# Substitutions in a nanobody designed against a bacterial DUF1488 protein

The target was a bacterial DUF1488 domain-containing protein.

Target sequence: MTTRGFHRTLRGYHDGYRFVLTITSSDHDVFSYTAAVDGTEVELRPEGLIRSKSDAMQLGMAAVERHVAGLASRR

Starting nanobody, numbered sequentially along the chain: DVQLQASGGGSVQAGGSLRLSCVASQNISSFDIMGWYRQVPGSQRERVALIFGDDAFIAGSVEGRFTISRDNAKNSIYLQMNNLKPEDSAVYYCRAFGQRSYWGQGTQVTVSS

This is the structural model for those sequences.
């Protein structure tokens, strides 16, 4: 194996809000993510170990969607 | 406005395969992320797969059986569904992440045992 790390930044819009989701792993075994909506870091829920990029994406997108839903109800 | 046209659904026996297509009305290179969702009546839409550039992100329930791909020249994304199971039966929707959520009309997939 010649490559050990993974890094991808997913950018898009959800219901008019700009999101940025970054997925990283140093070993392709345990993944981490961060997310922001309109430049504001999204609160992440505690989870166990994330074992794939797809699981990290699912958790990150769920966090973005929940954050945006909260903005609509509070503003 | 963006229009998405989903097609390729149908009826198939368990273990079979189907390929869904989604054609966009404008150049899909303007969307960083597109994907497929599915919905069983009475439930919320479930995220099945997303594609961002060359990276595919597949839900764990279908990982190893479903593949998402993108063809910018044809303004299309595809969902290849292999080894289909009855629990995969649903209406499948494509989505683009633009200035708002753009959804295609659904295409029904029915898998019989």
């Amino acid at each position: 194996m010649t490559t050990r790390g993974f890094h991808r930044t997913l950018r898009g819009y959800h219901d008019g809000y700009r999101f940025v989701l970054t997925i990283t792993s140093s070993d392709h075994d345990v993944f981490s993510y961060t997310a922001a909506v309109d430049g504001t870091e999204v609160e992440l829920r505690p989870e166990g170990l994330i074992r794939s990029k797809s699981d990290a994406m699912q958790l990150g997108m769920a966090a973005v969607e929940r954050h945006v839903a909260g903005l609509a109800s509070r503003r | 406005d963006v229009q998405l046209q989903a097609s390729g659904g149908g009826s198939v026996q368990a273990g079979g395969s189907l390929r869904l297509s989604c054609v966009a009305s404008q150049n899909i290179s303007s969307f960083d992320i597109m994907g497929w969702y599915r919905q069983v009546p009475g439930s919320q839409r479930e995220r099945v797969a997303l594609i961002f550039g060359d990276d595919a992100f597949i839900a764990g329930s279908v990982e190893g059986r479903f593949t998402i791909s993108r063809d910018n020249a044809k303004n299309s994304i595809y969902l290849q569904m292999n080894n289909l199971k009855p629990e995969d039966s649903a209406v499948y929707y494509c989505r683009a992440f633009g200035q708002r959520s753009y959804w295609g009309q659904g295409t029904q997939v029915t898998v019989s045992s």

All structures and effects on binding described here were computed, not measured.

## Round 1: p.Ile33Asp

The substitution p.Ile33Asp, in CDR1, weakened predicted binding. The original isoleucine lay against Leu10 and Phe19, both on target strands, whereas the aspartate variant could not be placed reliably on the target. A carboxylate probably paid too much to shed its water beside these nonpolar side chains. The starting design remained the current lead.

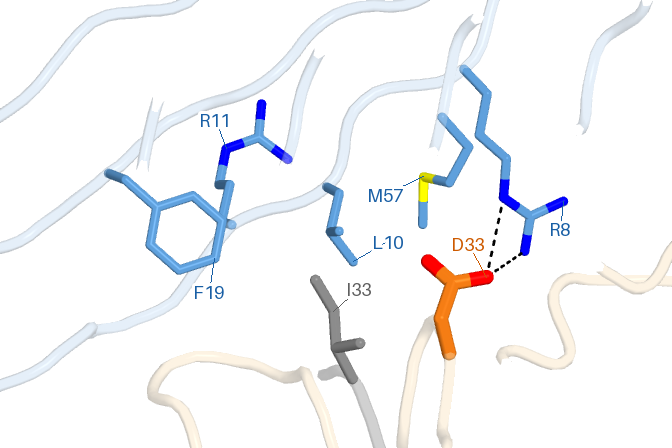
Close-up of p.Ile33Asp with target Arg8, Leu10, Arg11, Phe19 and Met57, showing the old side chain in gray, the new one in orange and target residues in blue. Throughout, dashed lines are the polar contacts of just the one model drawn; the text counts only contacts that most of the models share.

## Round 2: p.Phe97Met

With p.Phe97Met in CDR3, the modelled interface deteriorated. Phe97 had rested against the target's helical Met61, and with methionine in its place the binding arrangement became uncertain. Both residues are hydrophobic, so the flexibility of methionine's unbranched chain may have been the drawback. Phenylalanine stayed.

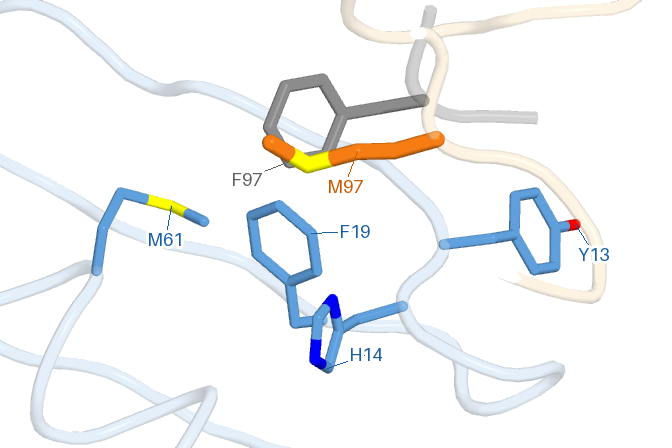
Close-up of p.Phe97Met with target Tyr13, His14, Phe19 and Met61.

## Round 3: p.Phe57Ile

In CDR2, p.Phe57Ile left predicted binding about the same. The phenylalanine ring had bridged the target's strands (Leu10, Ile23) and helix (Lys53, Ser54, Met57), while isoleucine reached only the helix, at Ser54, Met57 and Gln58. Some neighbouring CDR2 contacts disappeared, but the binder's Asp32 gained contacts with target Leu10 and Arg11, perhaps compensating. The substitution was not kept.

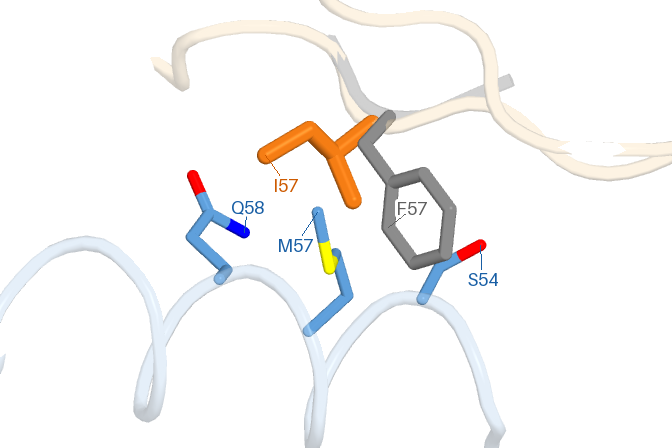
Close-up of p.Phe57Ile with target Ser54, Met57 and Gln58, with the old binder laid onto the new pose.

## Round 4: p.Asp55Trp

The CDR2 substitution p.Asp55Trp was expected to reduce affinity. Asp55 had nestled against the target's Arg8 and formed a salt bridge with it. Tryptophan gave no trustworthy model of the complex, plausibly because its ring system has no oxygen to accept a hydrogen bond from arginine. Aspartate was retained.

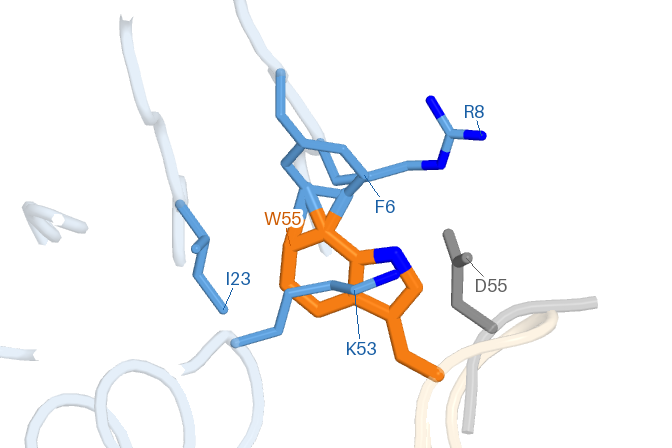
Close-up of p.Asp55Trp with target Phe6, Arg8, Ile23 and Lys53.

## Round 5: p.Ile58Pro

The modelled interface improved with p.Ile58Pro in CDR2. Both residues made a backbone hydrogen bond to target Ser54, so proline's ring may have helped by holding the backbone in a suitable shape. Elsewhere, binder Asp32, Ile33 and Phe52 gained contacts with target Gly12, Met57 and Arg11, respectively, although CDR3 lost hydrogen bonds to target His14 and Asp15. This variant became the current lead.

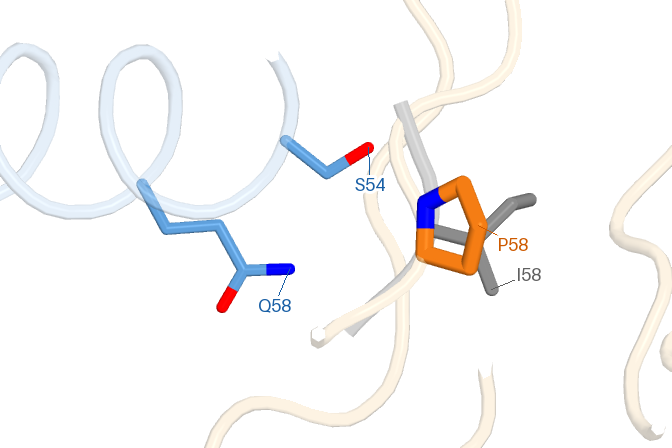
Close-up of p.Ile58Pro with target Ser54 and Gln58.

## Round 6: p.Phe97Leu

Predicted binding was essentially unchanged by p.Phe97Leu in CDR3. Where phenylalanine had pressed against target Met61, leucine only grazed His14, Met61 and Glu65, and the binder's Pro58 lost its hydrogen bond to target Ser54. An aromatic ring thus seemed dispensable, though the contacts did not explain why leucine was tolerated when methionine had not been. Phe97 was kept.

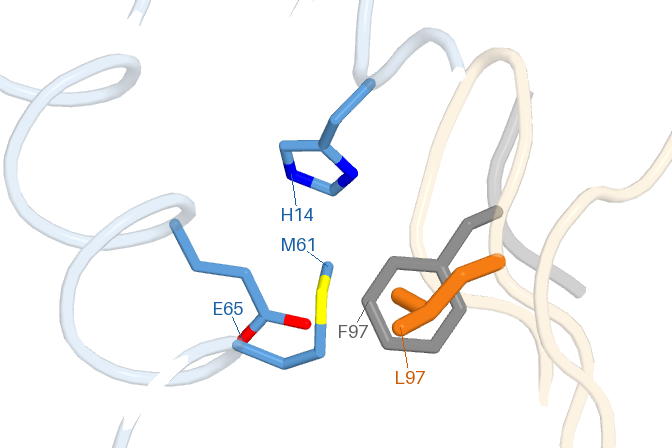
Close-up of p.Phe97Leu with target His14, Met61 and Glu65.

## Round 7: p.Asp55Glu

Lengthening the CDR2 acid through p.Asp55Glu made no real difference to expected affinity. Glutamate preserved the salt bridge to target Arg8, added another to Lys53 and reached Phe6. Meanwhile, the binder's Arg95 lost its salt bridge to target Glu65, and binder Asp32 and Phe52 lost contacts along the target's strand. Gains and losses may have cancelled, and the current lead stood.

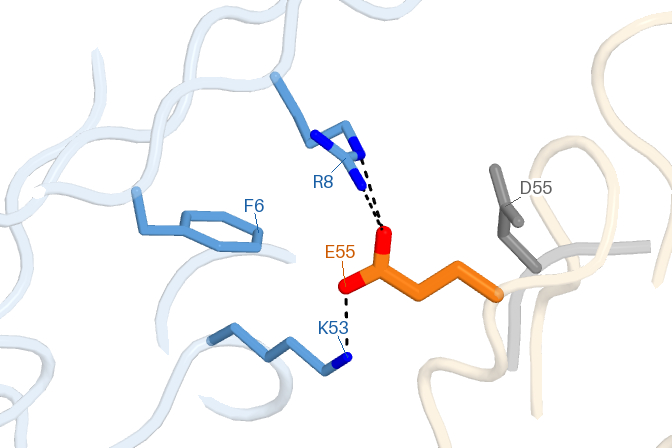
Close-up of p.Asp55Glu with target Phe6, Arg8 and Lys53.

## Round 8: p.Asp55Asn

Predicted binding was weaker with p.Asp55Asn. Asparagine is nearly the same shape as aspartate but neutral, and the salt bridge to target Arg8 gave way to a faint contact. Binder Asp32 also drew away from target Gly12. The comparison suggested that a side chain this short needed its charge to hold the arginine. Asp55 stayed.

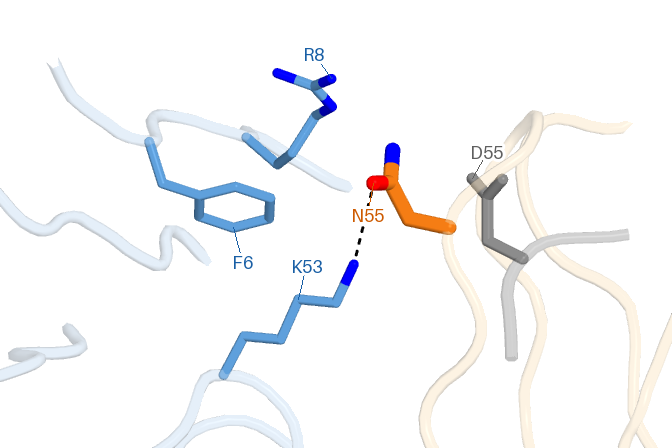
Close-up of p.Asp55Asn with target Phe6, Arg8 and Lys53.

## Round 9: p.Arg95Ser

At the base of CDR3, p.Arg95Ser left the modelled interface about as good as before. Arginine had formed a salt bridge with target Glu65, whereas serine made no lasting contact, and binder Phe97 slipped off target Met61. The salt bridge apparently contributed little, as is common for charge pairs that compete with water. The substitution was not carried forward.

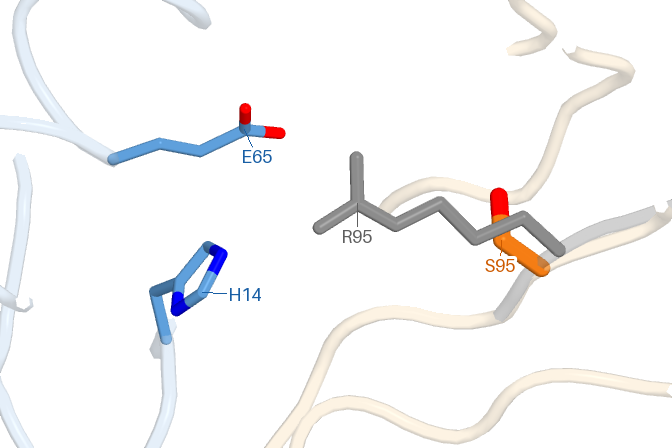
Close-up of p.Arg95Ser with target His14 and Glu65.

## Round 10: p.Ile33Pro

In CDR1, p.Ile33Pro was expected to enhance affinity greatly. Isoleucine had contacted target Phe19 and Met57, and proline kept only Phe19. However, the adjacent binder residue Asp32 traded its contact with target Gly12 for a backbone-to-backbone hydrogen bond with Tyr13. Proline probably set the loop in a shape suited to that bond while keeping position 33 nonpolar. The current lead now carried Pro33 and Pro58.

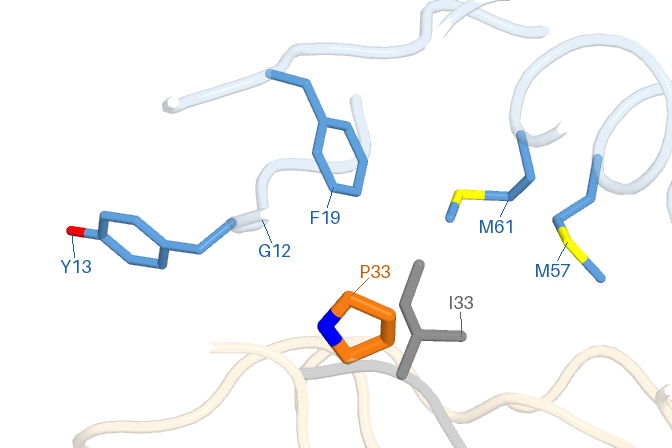
Close-up of p.Ile33Pro with target Gly12, Tyr13, Phe19, Met57 and Met61.

## Round 11: p.Ala56Gly

Expected affinity held roughly steady with p.Ala56Gly in CDR2. Alanine's backbone had hydrogen-bonded to target Lys53, which glycine merely brushed, and binder Phe52 lost its contact with target Met57. Glycine may have loosened the loop, but these losses carried no clear cost. Alanine remained in place.

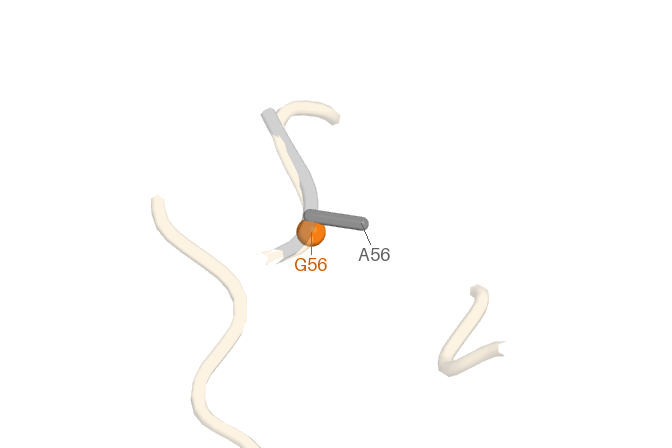
Close-up of p.Ala56Gly, with no target residue near enough to be drawn.

## Round 12: p.Gly98Leu

The modelled interface deteriorated sharply with p.Gly98Leu in CDR3. Gly98 had made a backbone-to-backbone hydrogen bond with Gly16 in a target loop, while leucine only skimmed Tyr13. Binder Ala56 also lost its bond to target Lys53, and the binder's Glu63 came close to the like-charged target Asp55. The close approach of the two backbones likely depended on glycine's small size or conformational freedom. Gly98 was retained.

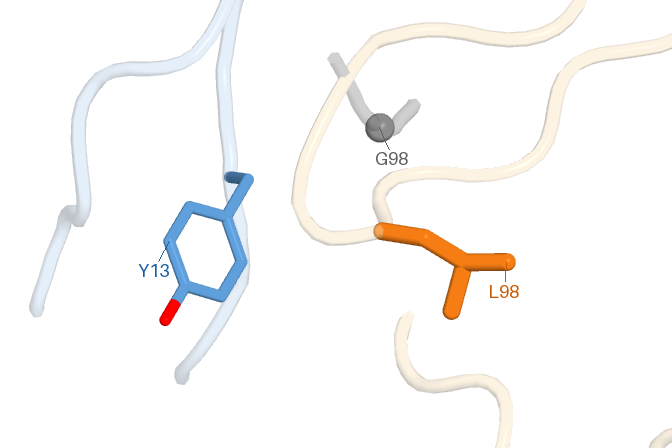
Close-up of p.Gly98Leu with target Tyr13.

## Round 13: p.Arg95Asn

Predicted binding was much weaker after p.Arg95Asn in CDR3. In the current lead, arginine made only glancing contact with target His14 and Glu65, and asparagine made none that persisted. The losses lay elsewhere, in the backbone hydrogen bonds from binder Asp32, Ala56 and Pro58 to target Tyr13, Lys53 and Ser54. Since serine had been tolerated in an earlier lead, the missing charge alone was an unlikely cause, and the local contacts offered no explanation. Arg95 stayed.

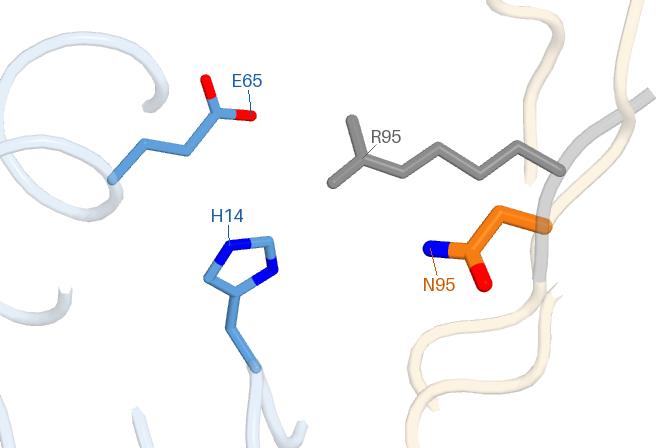
Close-up of p.Arg95Asn with target His14 and Glu65.

## Round 14: p.Asp55Tyr

The CDR2 substitution p.Asp55Tyr had no appreciable effect on predicted binding. In place of aspartate's salt bridge, tyrosine hydrogen-bonded to target Arg8 and lay against both Arg8 and Leu10. Neither bulk nor neutrality was therefore disqualifying. What aspartate, glutamate and tyrosine shared, and asparagine and tryptophan apparently lacked, was a firm polar link to the arginine. The current lead kept Asp55.

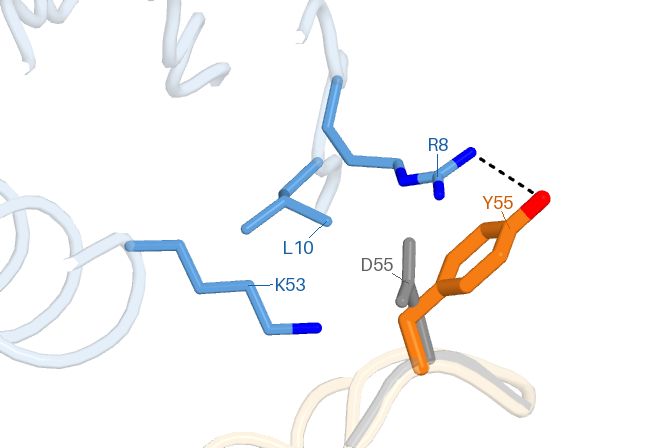
Close-up of p.Asp55Tyr with target Arg8, Leu10 and Lys53.

## Round 15: p.Ala56Val

Predicted binding grew stronger with p.Ala56Val in CDR2. Valine kept alanine's backbone hydrogen bond to target Lys53 and added no contact of its own. Binder Phe52 now reached target Met61, while Pro33 left target Phe19. Valine's branched side chain may have steadied the loop in a useful shape, although glycine's neutral result showed that flexibility was not itself costly. Val56 joined both prolines in the current lead.

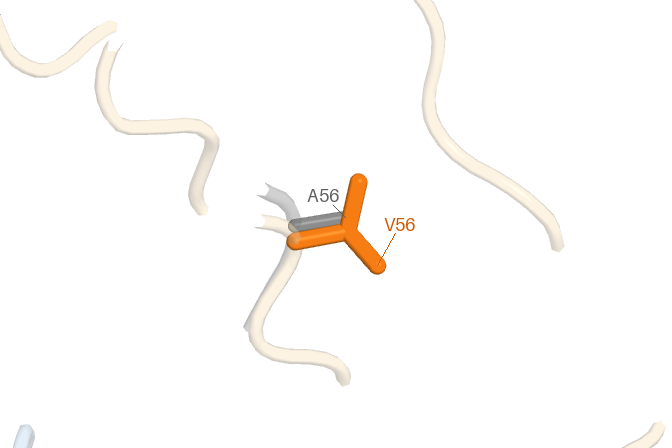
Close-up of p.Ala56Val, with no target residue near enough to be drawn.

## Round 16: p.Phe52Asn

A large reduction in affinity was expected from p.Phe52Asn in CDR2. Phe52 had sat among target Leu10, Phe19, Met57 and Met61, spanning the hydrophobic patch between strands and helix. Asparagine retained only Leu10, and the bond from binder Asp32 to target Tyr13 disappeared. A small polar amide presumably could not fill this nonpolar space, and a restored salt bridge from binder Arg95 to target Glu65 did not make up for it. Phenylalanine stayed.

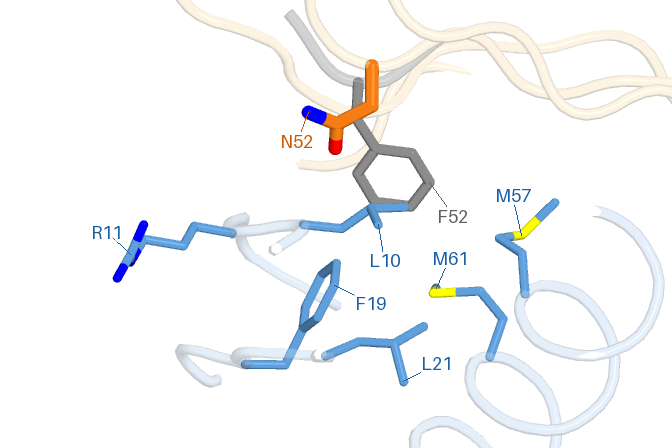
Close-up of p.Phe52Asn with target Leu10, Arg11, Phe19, Leu21, Met57 and Met61.

## Round 17: p.Pro33Ala

With p.Pro33Ala in CDR1, the modelled interface deteriorated markedly. Proline had by now settled against target Met61, whereas alanine only just reached Leu10, and the nanobody shifted on the target. Binder Asp32 lost its bond to target Tyr13 and Phe52 left target Phe19, although framework Arg47 gained contacts along the target's helix. This suggested that proline's advantage over isoleucine came from its ring and not simply from being smaller. Pro33 was kept.

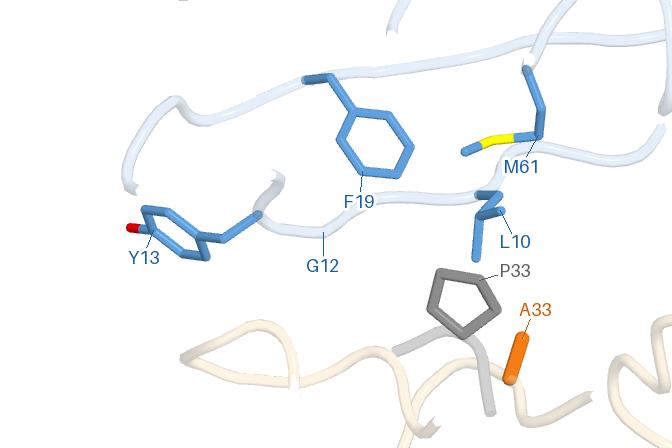
Close-up of p.Pro33Ala with target Leu10, Gly12, Tyr13, Phe19 and Met61.

## Round 18: p.Pro58Ile

Restoring the original CDR2 residue through p.Pro58Ile weakened predicted binding. The backbone hydrogen bond to target Ser54 survived, but binder Phe52 lost target Met61, even as binder Pro33 and Arg47 picked up contacts. Proline had now outperformed isoleucine in two different backgrounds, consistent with a role in shaping the loop. It remained in the current lead.

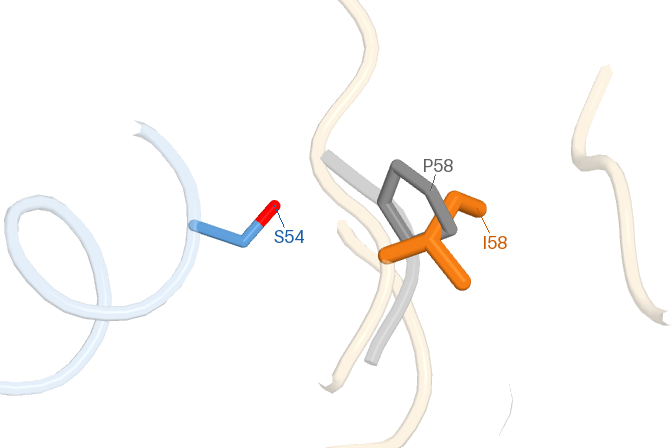
Close-up of p.Pro58Ile with target Ser54.

## Round 19: p.Ser30Gln

In CDR1, p.Ser30Gln left expected affinity much as it was. Serine and glutamine alike had only marginal contact with target Tyr13. The position probably lay at the rim of the interface, where either polar side chain could face water. The substitution was not adopted.

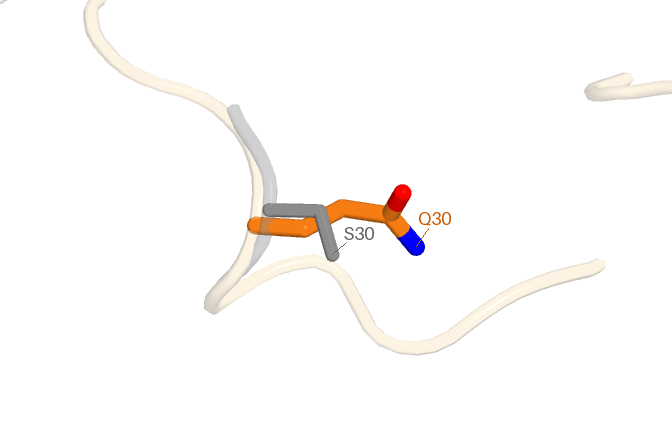
Close-up of p.Ser30Gln, with no target residue near enough to be drawn.

## The final design

The best design was the round 15 variant, carrying p.Ile33Pro, p.Ala56Val and p.Ile58Pro. Its predicted binding was far stronger than that of the starting nanobody, and its interface was modelled with confidence.

Final sequence: DVQLQASGGGSVQAGGSLRLSCVASQNISSFDPMGWYRQVPGSQRERVALIFGDDVFPAGSVEGRFTISRDNAKNSIYLQMNNLKPEDSAVYYCRAFGQRSYWGQGTQVTVSS

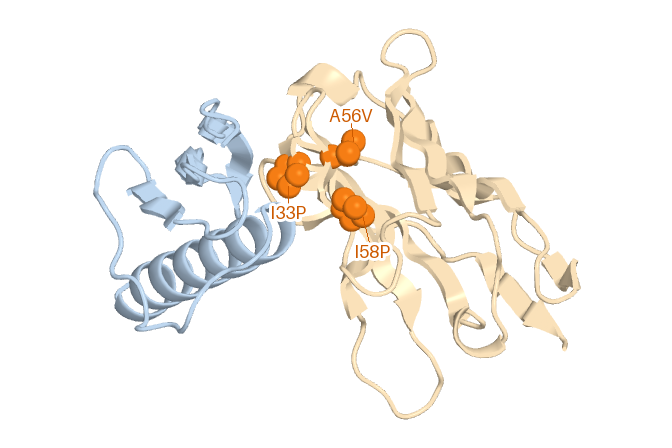
The whole final complex, with the target in pale blue, the binder in pale orange and the side chains that differ from the start as orange spheres.

## What the predictions favored for this target

The predictions favored nonpolar cover for the target's Leu10, Phe19, Met57 and Met61. Binder Phe52 was central, flanked by Pro33, Leu50, Phe57 and Phe97. Isoleucine was tolerated at 57 and leucine at 97, but methionine at 97, aspartate at 33 and asparagine at 52 were disfavored.

Around that patch, they favored loops shaped for backbone hydrogen bonds: binder Asp32 to target Tyr13, Val56 to Lys53, Pro58 to Ser54, and Gly98 and Gln99 to Gly16. Every retained substitution introduced a residue that restricts the backbone, at or beside one of these bonds. The preferred choices were proline at 33 and 58, valine at 56 and glycine at 98, with alanine at 33 and leucine at 98 especially costly.

Target Arg8 was best served by a firm polar partner at binder position 55, whether aspartate, glutamate or tyrosine, and poorly by asparagine or tryptophan. Framework Arg47 hydrogen-bonded to target Gln58, but was never varied, so its importance remained untested. A salt bridge from binder position 95 to target Glu65 appeared optional, though the predictions argued strongly against asparagine there.